Mutating a minibinder against a DUF2493 domain-containing protein

The target was a DUF2493 domain-containing protein, or possibly one domain of it: MRVLVCGGRHWSDKAPIRNVLNLIPKIEVLIEGEARGADRLAKKVAGKRKIPVKELSAKWDKHGKAAGPIRNRKMLDEGDPDIVLAFHRNLEKSKGTRDMLQKAVSEGVPAAVCRE

The starting design was a minibinder of 92 residues: MSFTLIFPNSGLSDEKLKKIKKVVEEFLESVIKKAKKEKEDYYIKVGFINDSGEISPPKSRVVKNAKDVIDLVFNDPEEKESIAYVKYERKK

In silico complex, binder last:
Amino acid sequence: MRVLVCGGRHWSDKAPIRNVLNLIPKIEVLIEGEARGADRLAKKVAGKRKIPVKELSAKWDKHGKAAGPIRNRKMLDEGDPDIVLAFHRNLEKSKGTRDMLQKAVSEGVPAAVCRE
Amino acid sequence: MSFTLIFPNSGLSDEKLKKIKKVVEEFLESVIKKAKKEKEDYYIKVGFINDSGEISPPKSRVVKNAKDVIDLVFNDPEEKESIAYVKYERKK
Repeated sequence: MRVLVCGGRHWSDKAPIRNVLNLIPKIEVLIEGEARGADRLAKKVAGKRKIPVKELSAKWDKHGKAAGPIRNRKMLDEGDPDIVLAFHRNLEKSKGTRDMLQKAVSEGVPAAVCRE
Repeated sequence: MSFTLIFPNSGLSDEKLKKIKKVVEEFLESVIKKAKKEKEDYYIKVGFINDSGEISPPKSRVVKNAKDVIDLVFNDPEEKESIAYVKYERKK
């Protein structure tokens, strides 16, 4: 299963990430966008488990404010995930995480949100 | 553990829905298996996201298996705002 992780830039606890990733018996690749918080913590957890990581950074210098949404599109198109996992305490306050979720479900990619 | 499954509120082809159902079933079977092994409750909520990225408030429901969650979300219009969770009763 190809797993995309996104979430809050202030997410600081690896344990929920580890626990949710443990619910997936075989992770082929972890896809993340190199944001602070959830993305980088997920990369760290995957590294300890020797799970391959595909990194897709936003290009702020090239795209400015559009870099996030463009990266989110690329994560779907180039990452080809089977599932999206979002880690965010206050999803209503994050347009970036909601953009990722909306794009995923509209393409037929299931998504799950962990708030704690 | 608690998490919310996010579904589109409309507009997917039958092929995309079949793909979602398969992945969600595999994920939920793993959740149920782990909950039984650990003798721990897992709470699964269901939310729907619209084209603007707004997510409906989640509701909860007890489910026995992954197929029941899929059927409630996609095949039962009275239950479309249902939240699914897994509960494991401990022996004394």

The site centred on a target strand running from Ala111 to Cys114, with which the binder's first strand paired through backbone hydrogen bonds. Nearby lay a hydrophobic patch of target residues, including Val20, Leu23, Ile24 and Ile83. The binder's first helix reached from that patch to the target loop carrying Gly108 and Pro110, which followed a helix bearing Val105 and Ser106.

Every structure and every verdict on binding here came from calculation, and none from experiment. Each mutant was built from, and compared with, the best design up to that point, called the reference.

Mutant 1. K16P, V23P and G53I were made together. In the binder's first helix, Lys16 had hydrogen-bonded to the backbone of target Ser106 and lain against Glu107 and Gly108, while Val23 had touched target Met1 and Pro110. The backbone of binder loop residue Gly53 had bonded to target Arg98. Predicted affinity decreased. Pro16 had no stable contact, Pro23 met target Asp82, and Ile53 rested on target Leu91, Arg98 and Leu101. Proline cannot donate a helical hydrogen bond, so a disturbed helix was a plausible cause, though no mutation was tested alone.

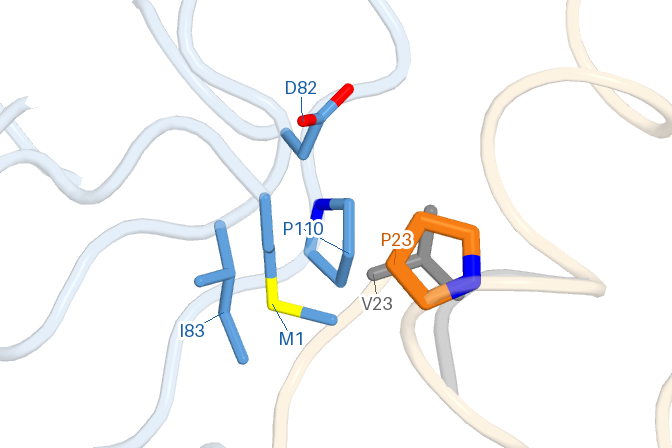
V23P is shown with target Met1, Asp82, Ile83 and Pro110, the old side chain in gray, the new one in orange and the target residues in blue. Throughout, dashed lines are the polar contacts of just the one model drawn; the text counts only contacts that most of the models share.

Mutant 2. V23R put a long, positive side chain in place of the helix valine that touched target Met1 and Pro110. Predicted affinity was essentially unchanged, and the mutation was not kept. Arg23 held on to Pro110 and formed a salt bridge with target Asp82, but left Met1. The charge pair may only have repaid the lost contact and the cost of shedding water.

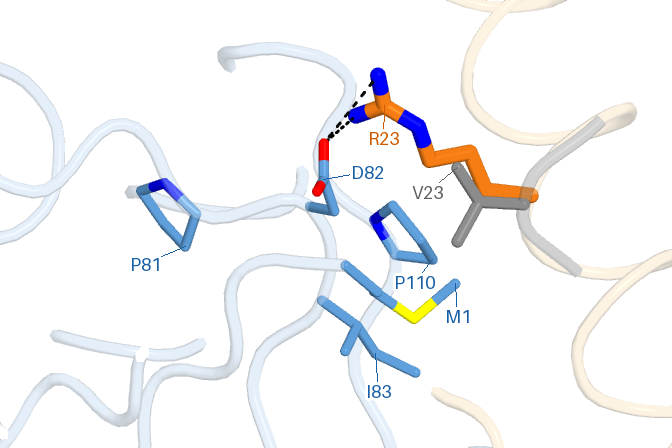
V23R is shown among target Met1, Pro81, Asp82, Ile83 and Pro110.

Mutant 3. F3L shrank a residue of the binder's first strand that had only grazed target Leu23, Ala112, Val113 and Cys114. The calculation rated it about level with the reference, which stayed. Leu3 settled against target Val20 and Cys114, suggesting that a smaller hydrophobic side chain could stand in for the ring.

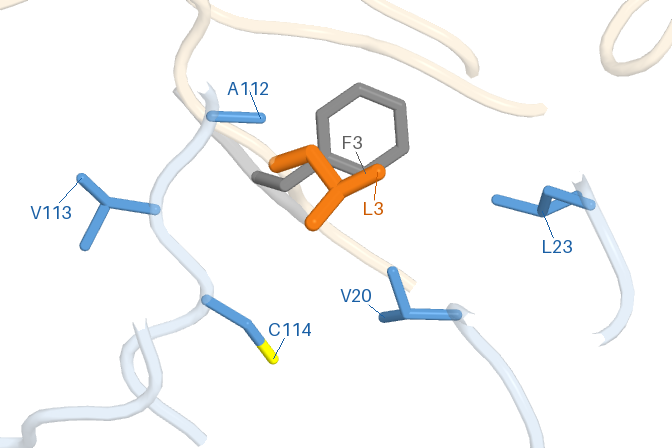
F3L appears with target Val20, Leu23, Ala112, Val113 and Cys114.

Mutant 4. D76N removed the charge from a binder loop residue with no lasting target contact. It was predicted to be harmless, but brought no gain and was dropped. Asn76 likewise stayed clear of the target, which probably explained the indifference, although binder Val23 lost contact with target Met1.

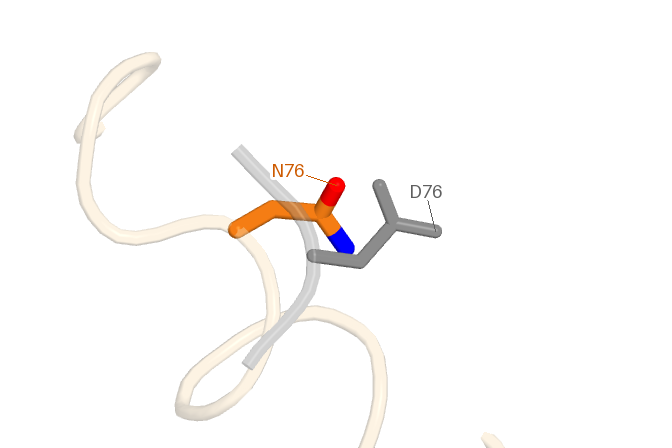
D76N is shown with no target residue near enough to draw.

Mutant 5. L5K, F27Y and D51S changed a strand, a helix and a loop of the binder. Leu5 had brushed target Ala111 and Ala112, Phe27 had nestled against target Leu23, Ile24 and Ile83, and Asp51 had just reached target Gln102. The calculation strongly disfavored the mutant. It could not be placed reliably on the target, so its contacts were unknown. A charge at position 5 or a hydroxyl at 27 could have been costly in hydrophobic surroundings, but the three effects could not be separated.

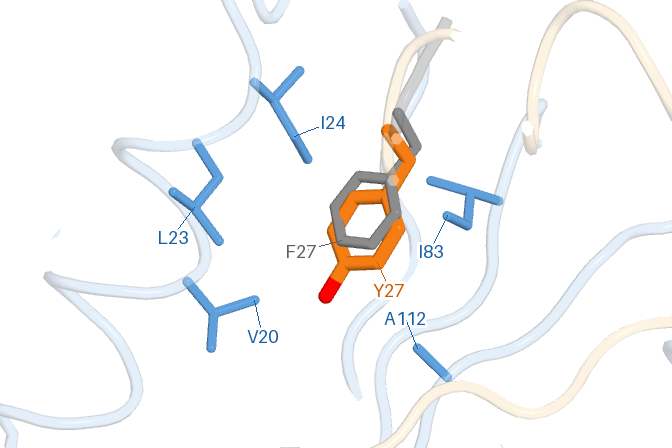
F27Y is drawn with target Val20, Leu23, Ile24, Ile83 and Ala112.

Mutant 6. F7E put an acid in the binder's first strand, where phenylalanine had lightly touched target Val105. This was predicted to be harmful. Glu7 found no steady partner, and although binder Lys16 gained a hydrogen bond to the backbone of target Glu107, binder Tyr42 and Ile49 lost contact with target Leu23 and Gln102, respectively. Glutamate favors strands less than phenylalanine does and may have unsettled this one.

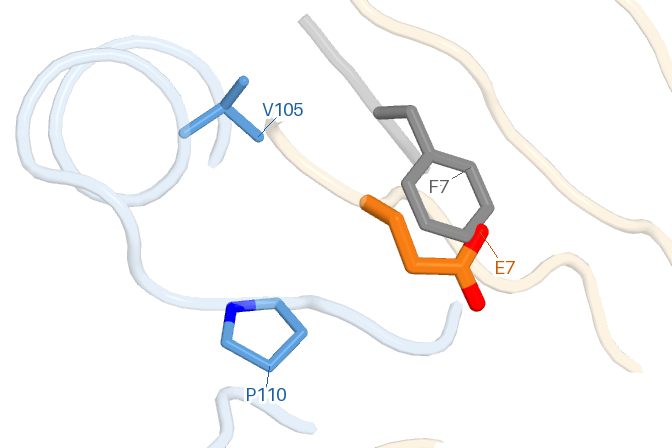
F7E is shown beside target Val105 and Pro110.

Mutant 7. L5Y, F7H and E26D altered binder residues with only glancing contacts: Leu5 with target Ala111 and Ala112, Phe7 with target Val105, and Glu26 with target Met1. The combination was disfavored by the calculation. Tyr5 reached target Pro110, His7 still skimmed Val105, and Asp26 made no stable contact. Binder Val23 and Val31 came away from target Pro110 and Leu23, respectively. The tyrosine may have crowded the helix, though either companion mutation could have contributed.

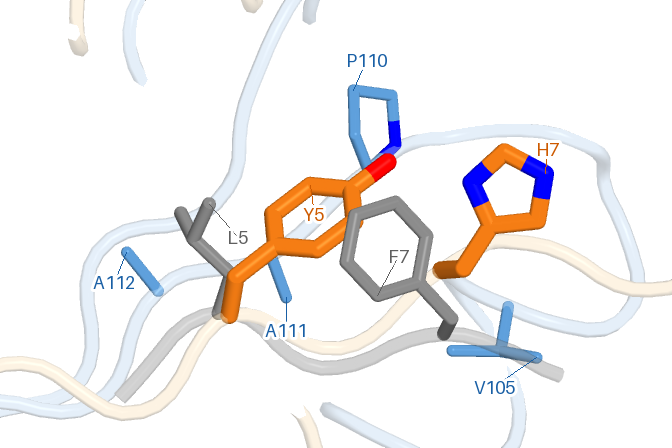
L5Y and F7H appear with target Val105, Pro110, Ala111 and Ala112.

Mutant 8. I20L moved the branch point of a binder helix residue lying against target Gly108 and Pro110. Predicted affinity hardly moved, so isoleucine stayed. Leu20 kept both contacts, while binder Leu12 replaced Lys16 against target Gly108. This loop surface seemed to accept either hydrophobic shape.

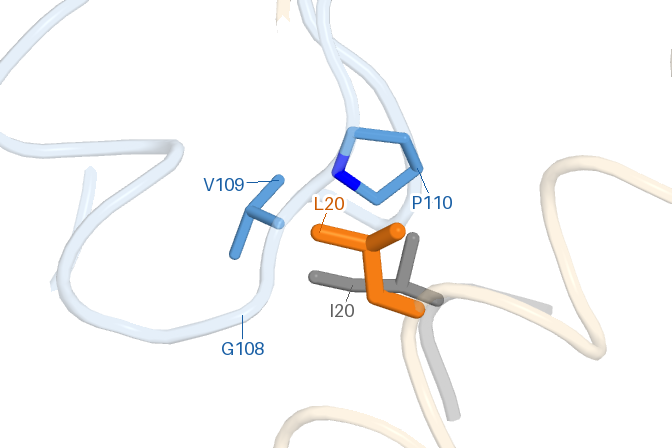
I20L is shown with target Gly108, Val109 and Pro110.

Mutant 9. L5P placed proline in the binder's first strand, where leucine had brushed target Ala111 and Ala112. Predicted affinity decreased sharply, and no trustworthy model of the complex emerged. Position 5 sat between binder Thr4 and Ile6, whose backbones bonded to target Val113 and Ala111. Proline's constrained ring and missing amide hydrogen probably disrupted the strand needed for that pairing.

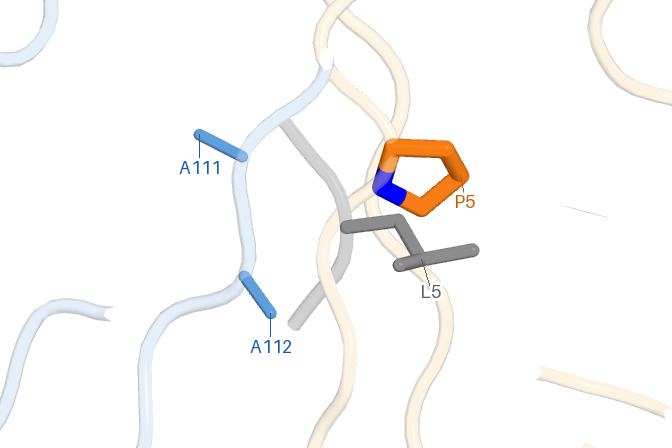
L5P is drawn next to target Ala111 and Ala112.

Mutant 10. I6L changed the binder strand residue that lay against target Val105, Ala111 and Val113 and shared a backbone hydrogen bond with Ala111. The calculation strongly favored it, and it became the reference. Leu6 kept the hydrogen bond but gave up that packing. Binder Met1, Phe7 and Pro8 gained contacts with target Leu23, Pro110 and Gly108, respectively, while the helix lost some, including that of binder Phe27 with target Leu23. Removing the branch next to the backbone may have let the whole strand seat better, since leucine's own contacts did not explain the gain.

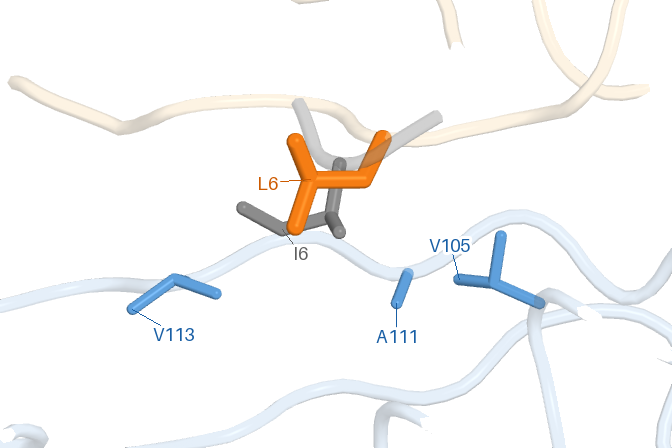
I6L is shown with target Val105, Ala111 and Val113.

Mutant 11. M1L, S2R and V31T were added to the I6L reference. Binder Met1 had rested on target Asn19, Val20 and Leu23, Ser2 had grazed target Val113 and Cys114, and Val31 in the helix had just reached target Leu23. The set was predicted to be very harmful. Leu1 lost Leu23, Thr31 pressed against it, and Arg2 formed a salt bridge with target Glu116. Binder Phe7 and Pro8 lost their recently gained contacts, hinting at a strand shift that the salt bridge could not offset.

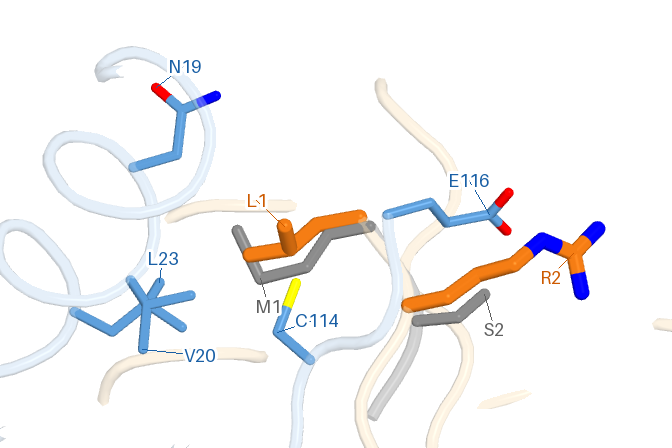
M1L and S2R appear with target Asn19, Val20, Leu23, Cys114 and Glu116.

Mutant 12. V31I added one carbon to the binder valine at the edge of target Leu23. A large decrease in predicted affinity followed. Ile31 made firmer contact with Leu23, but binder Met1 lost its own, and Phe7 and Pro8 again left target Pro110 and Gly108. As in mutant 11, binder Leu6 met target Leu101 and Val113. The extra bulk may have levered the binder out of its better seating.

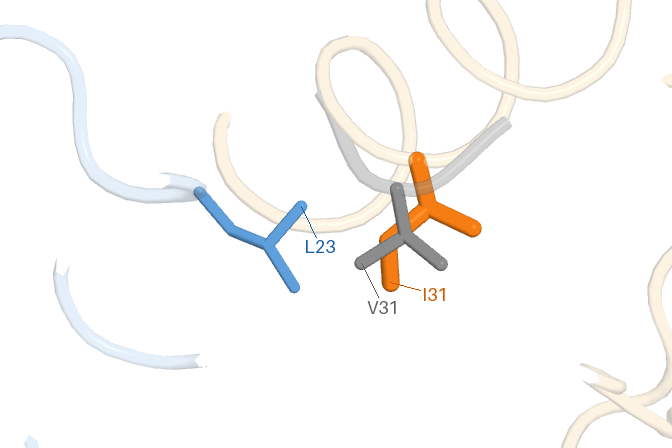
V31I is shown beside target Leu23.

Mutant 13. E26Q neutralized a binder helix residue in faint contact with target Met1. The calculation was indifferent, and the reference stood. Gln26 touched Met1 just as faintly, so the charge apparently mattered little at this rim of the interface.

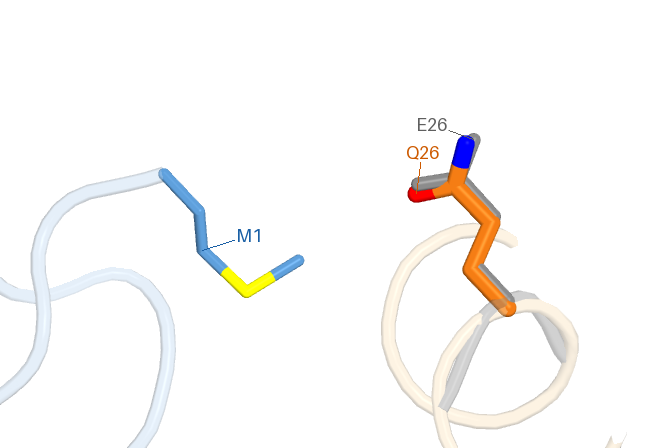
E26Q is drawn with target Met1.

Mutant 14. T4I, K22S and V31A came together. Binder Thr4 had paired through its backbone with target Val113, Lys22 had lacked a steady contact, and Val31 had skimmed target Leu23. Predicted affinity increased, and all three mutations joined I6L in the reference. Ile4 kept the backbone bond, Ser22 stayed off the target, and Ala31 sat against Leu23. Binder Phe27 gained target Leu23 and Leu85, and binder Val23 regained target Met1. A small, helix-friendly alanine may have let the helix approach more closely, and isoleucine may have steadied the strand, but no single mutation could be credited.

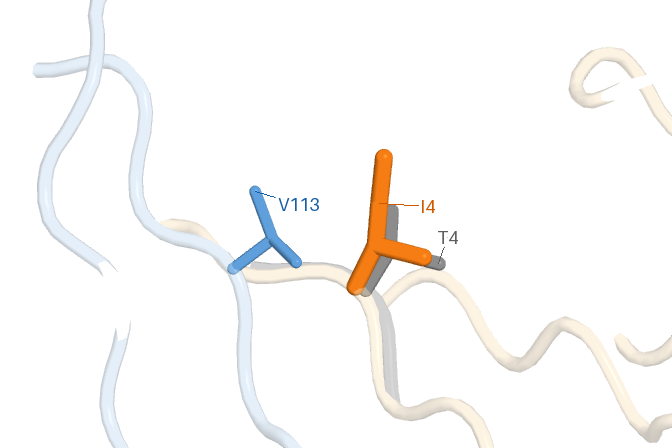
T4I is shown with target Val113.

Mutant 15. P8A replaced the binder strand proline that lay against target Val105 and Gly108. Predicted affinity stayed about the same, and proline was retained. Ala8 only brushed Val105, and binder Ile20 lost target Pro110. Those contacts seemed dispensable, or were offset in a way the contacts did not reveal.

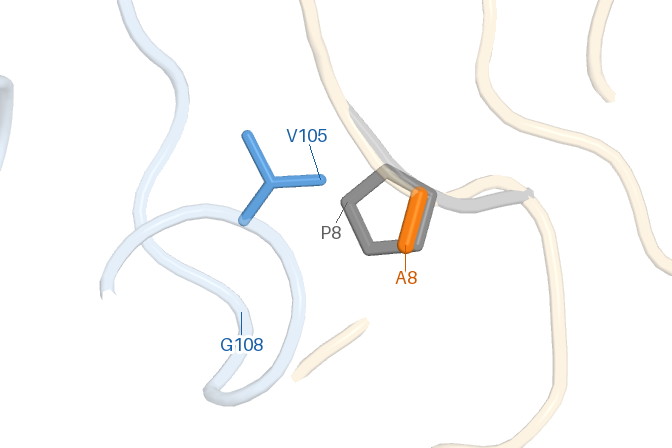
P8A appears with target Val105 and Gly108.

Mutant 16. L5F enlarged the binder strand leucine, which by now rested on target Ala112. The mutant was heavily disfavored by the calculation. Phe5 touched target Ile83, Pro110, Ala111 and Ala112, so a shortage of contact was not the explanation. The rigid ring may have been too bulky for the space, a reading that also fit the tyrosine in mutant 7.

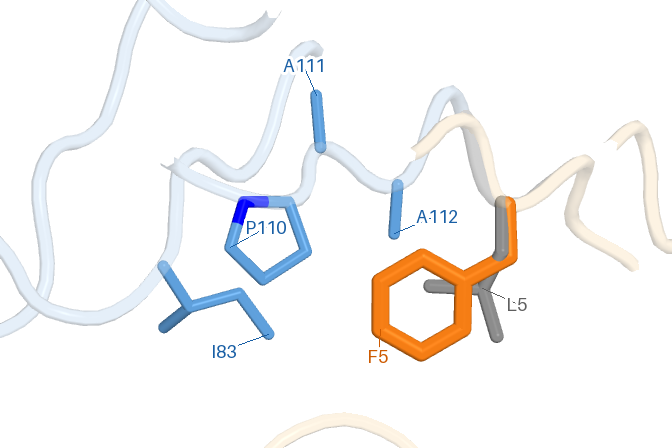
L5F is shown among target Ile83, Pro110, Ala111 and Ala112.

The best design overall was mutant 14, carrying T4I, I6L, K22S and V31A. Its interface was modelled with confidence, and its predicted affinity was far above that of the start: MSFILLFPNSGLSDEKLKKIKSVVEEFLESAIKKAKKEKEDYYIKVGFINDSGEISPPKSRVVKNAKDVIDLVFNDPEEKESIAYVKYERKK

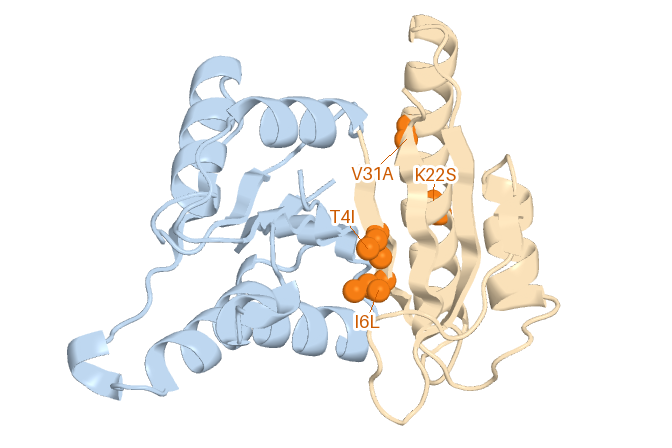
The final complex is shown with the target in pale blue, the binder in pale orange and the side chains that differ from the start as orange spheres.

Against this target, the predictions favored a strand and a helix working together. Binder positions 4 and 6 supplied the backbone hydrogen bonds to target Val113 and Ala111, and leucine in place of isoleucine at 6 was the clearest single gain. Position 5 did best with leucine: proline and phenylalanine were each strongly disfavored, and lysine and tyrosine appeared only in disfavored combinations. At position 7, phenylalanine, which ended up against target Pro110, was preferred to an acid.

Along the helix, the favored design placed aliphatic side chains at binder positions 20, 23 and 24 over target Pro110, and set Phe27 into the patch formed by target Val20, Leu23, Ile24, Ile83, Leu85 and Ala112. Binder Lys19 added a salt bridge to target Asp82. Target Leu23 was surrounded by binder Met1, Phe27, Ser30 and a small Ala31, with the serine hydrogen-bonding to its backbone.

The predictions argued against new prolines within the pairing strand and probably the helix, extra bulk at binder positions 5 and 31, and, less certainly, polar groups in the hydrophobic patch. Neither a new salt bridge nor a side chain with more contacts was enough to raise predicted affinity, which seemed to depend more on how well the strand and helix fitted as a whole.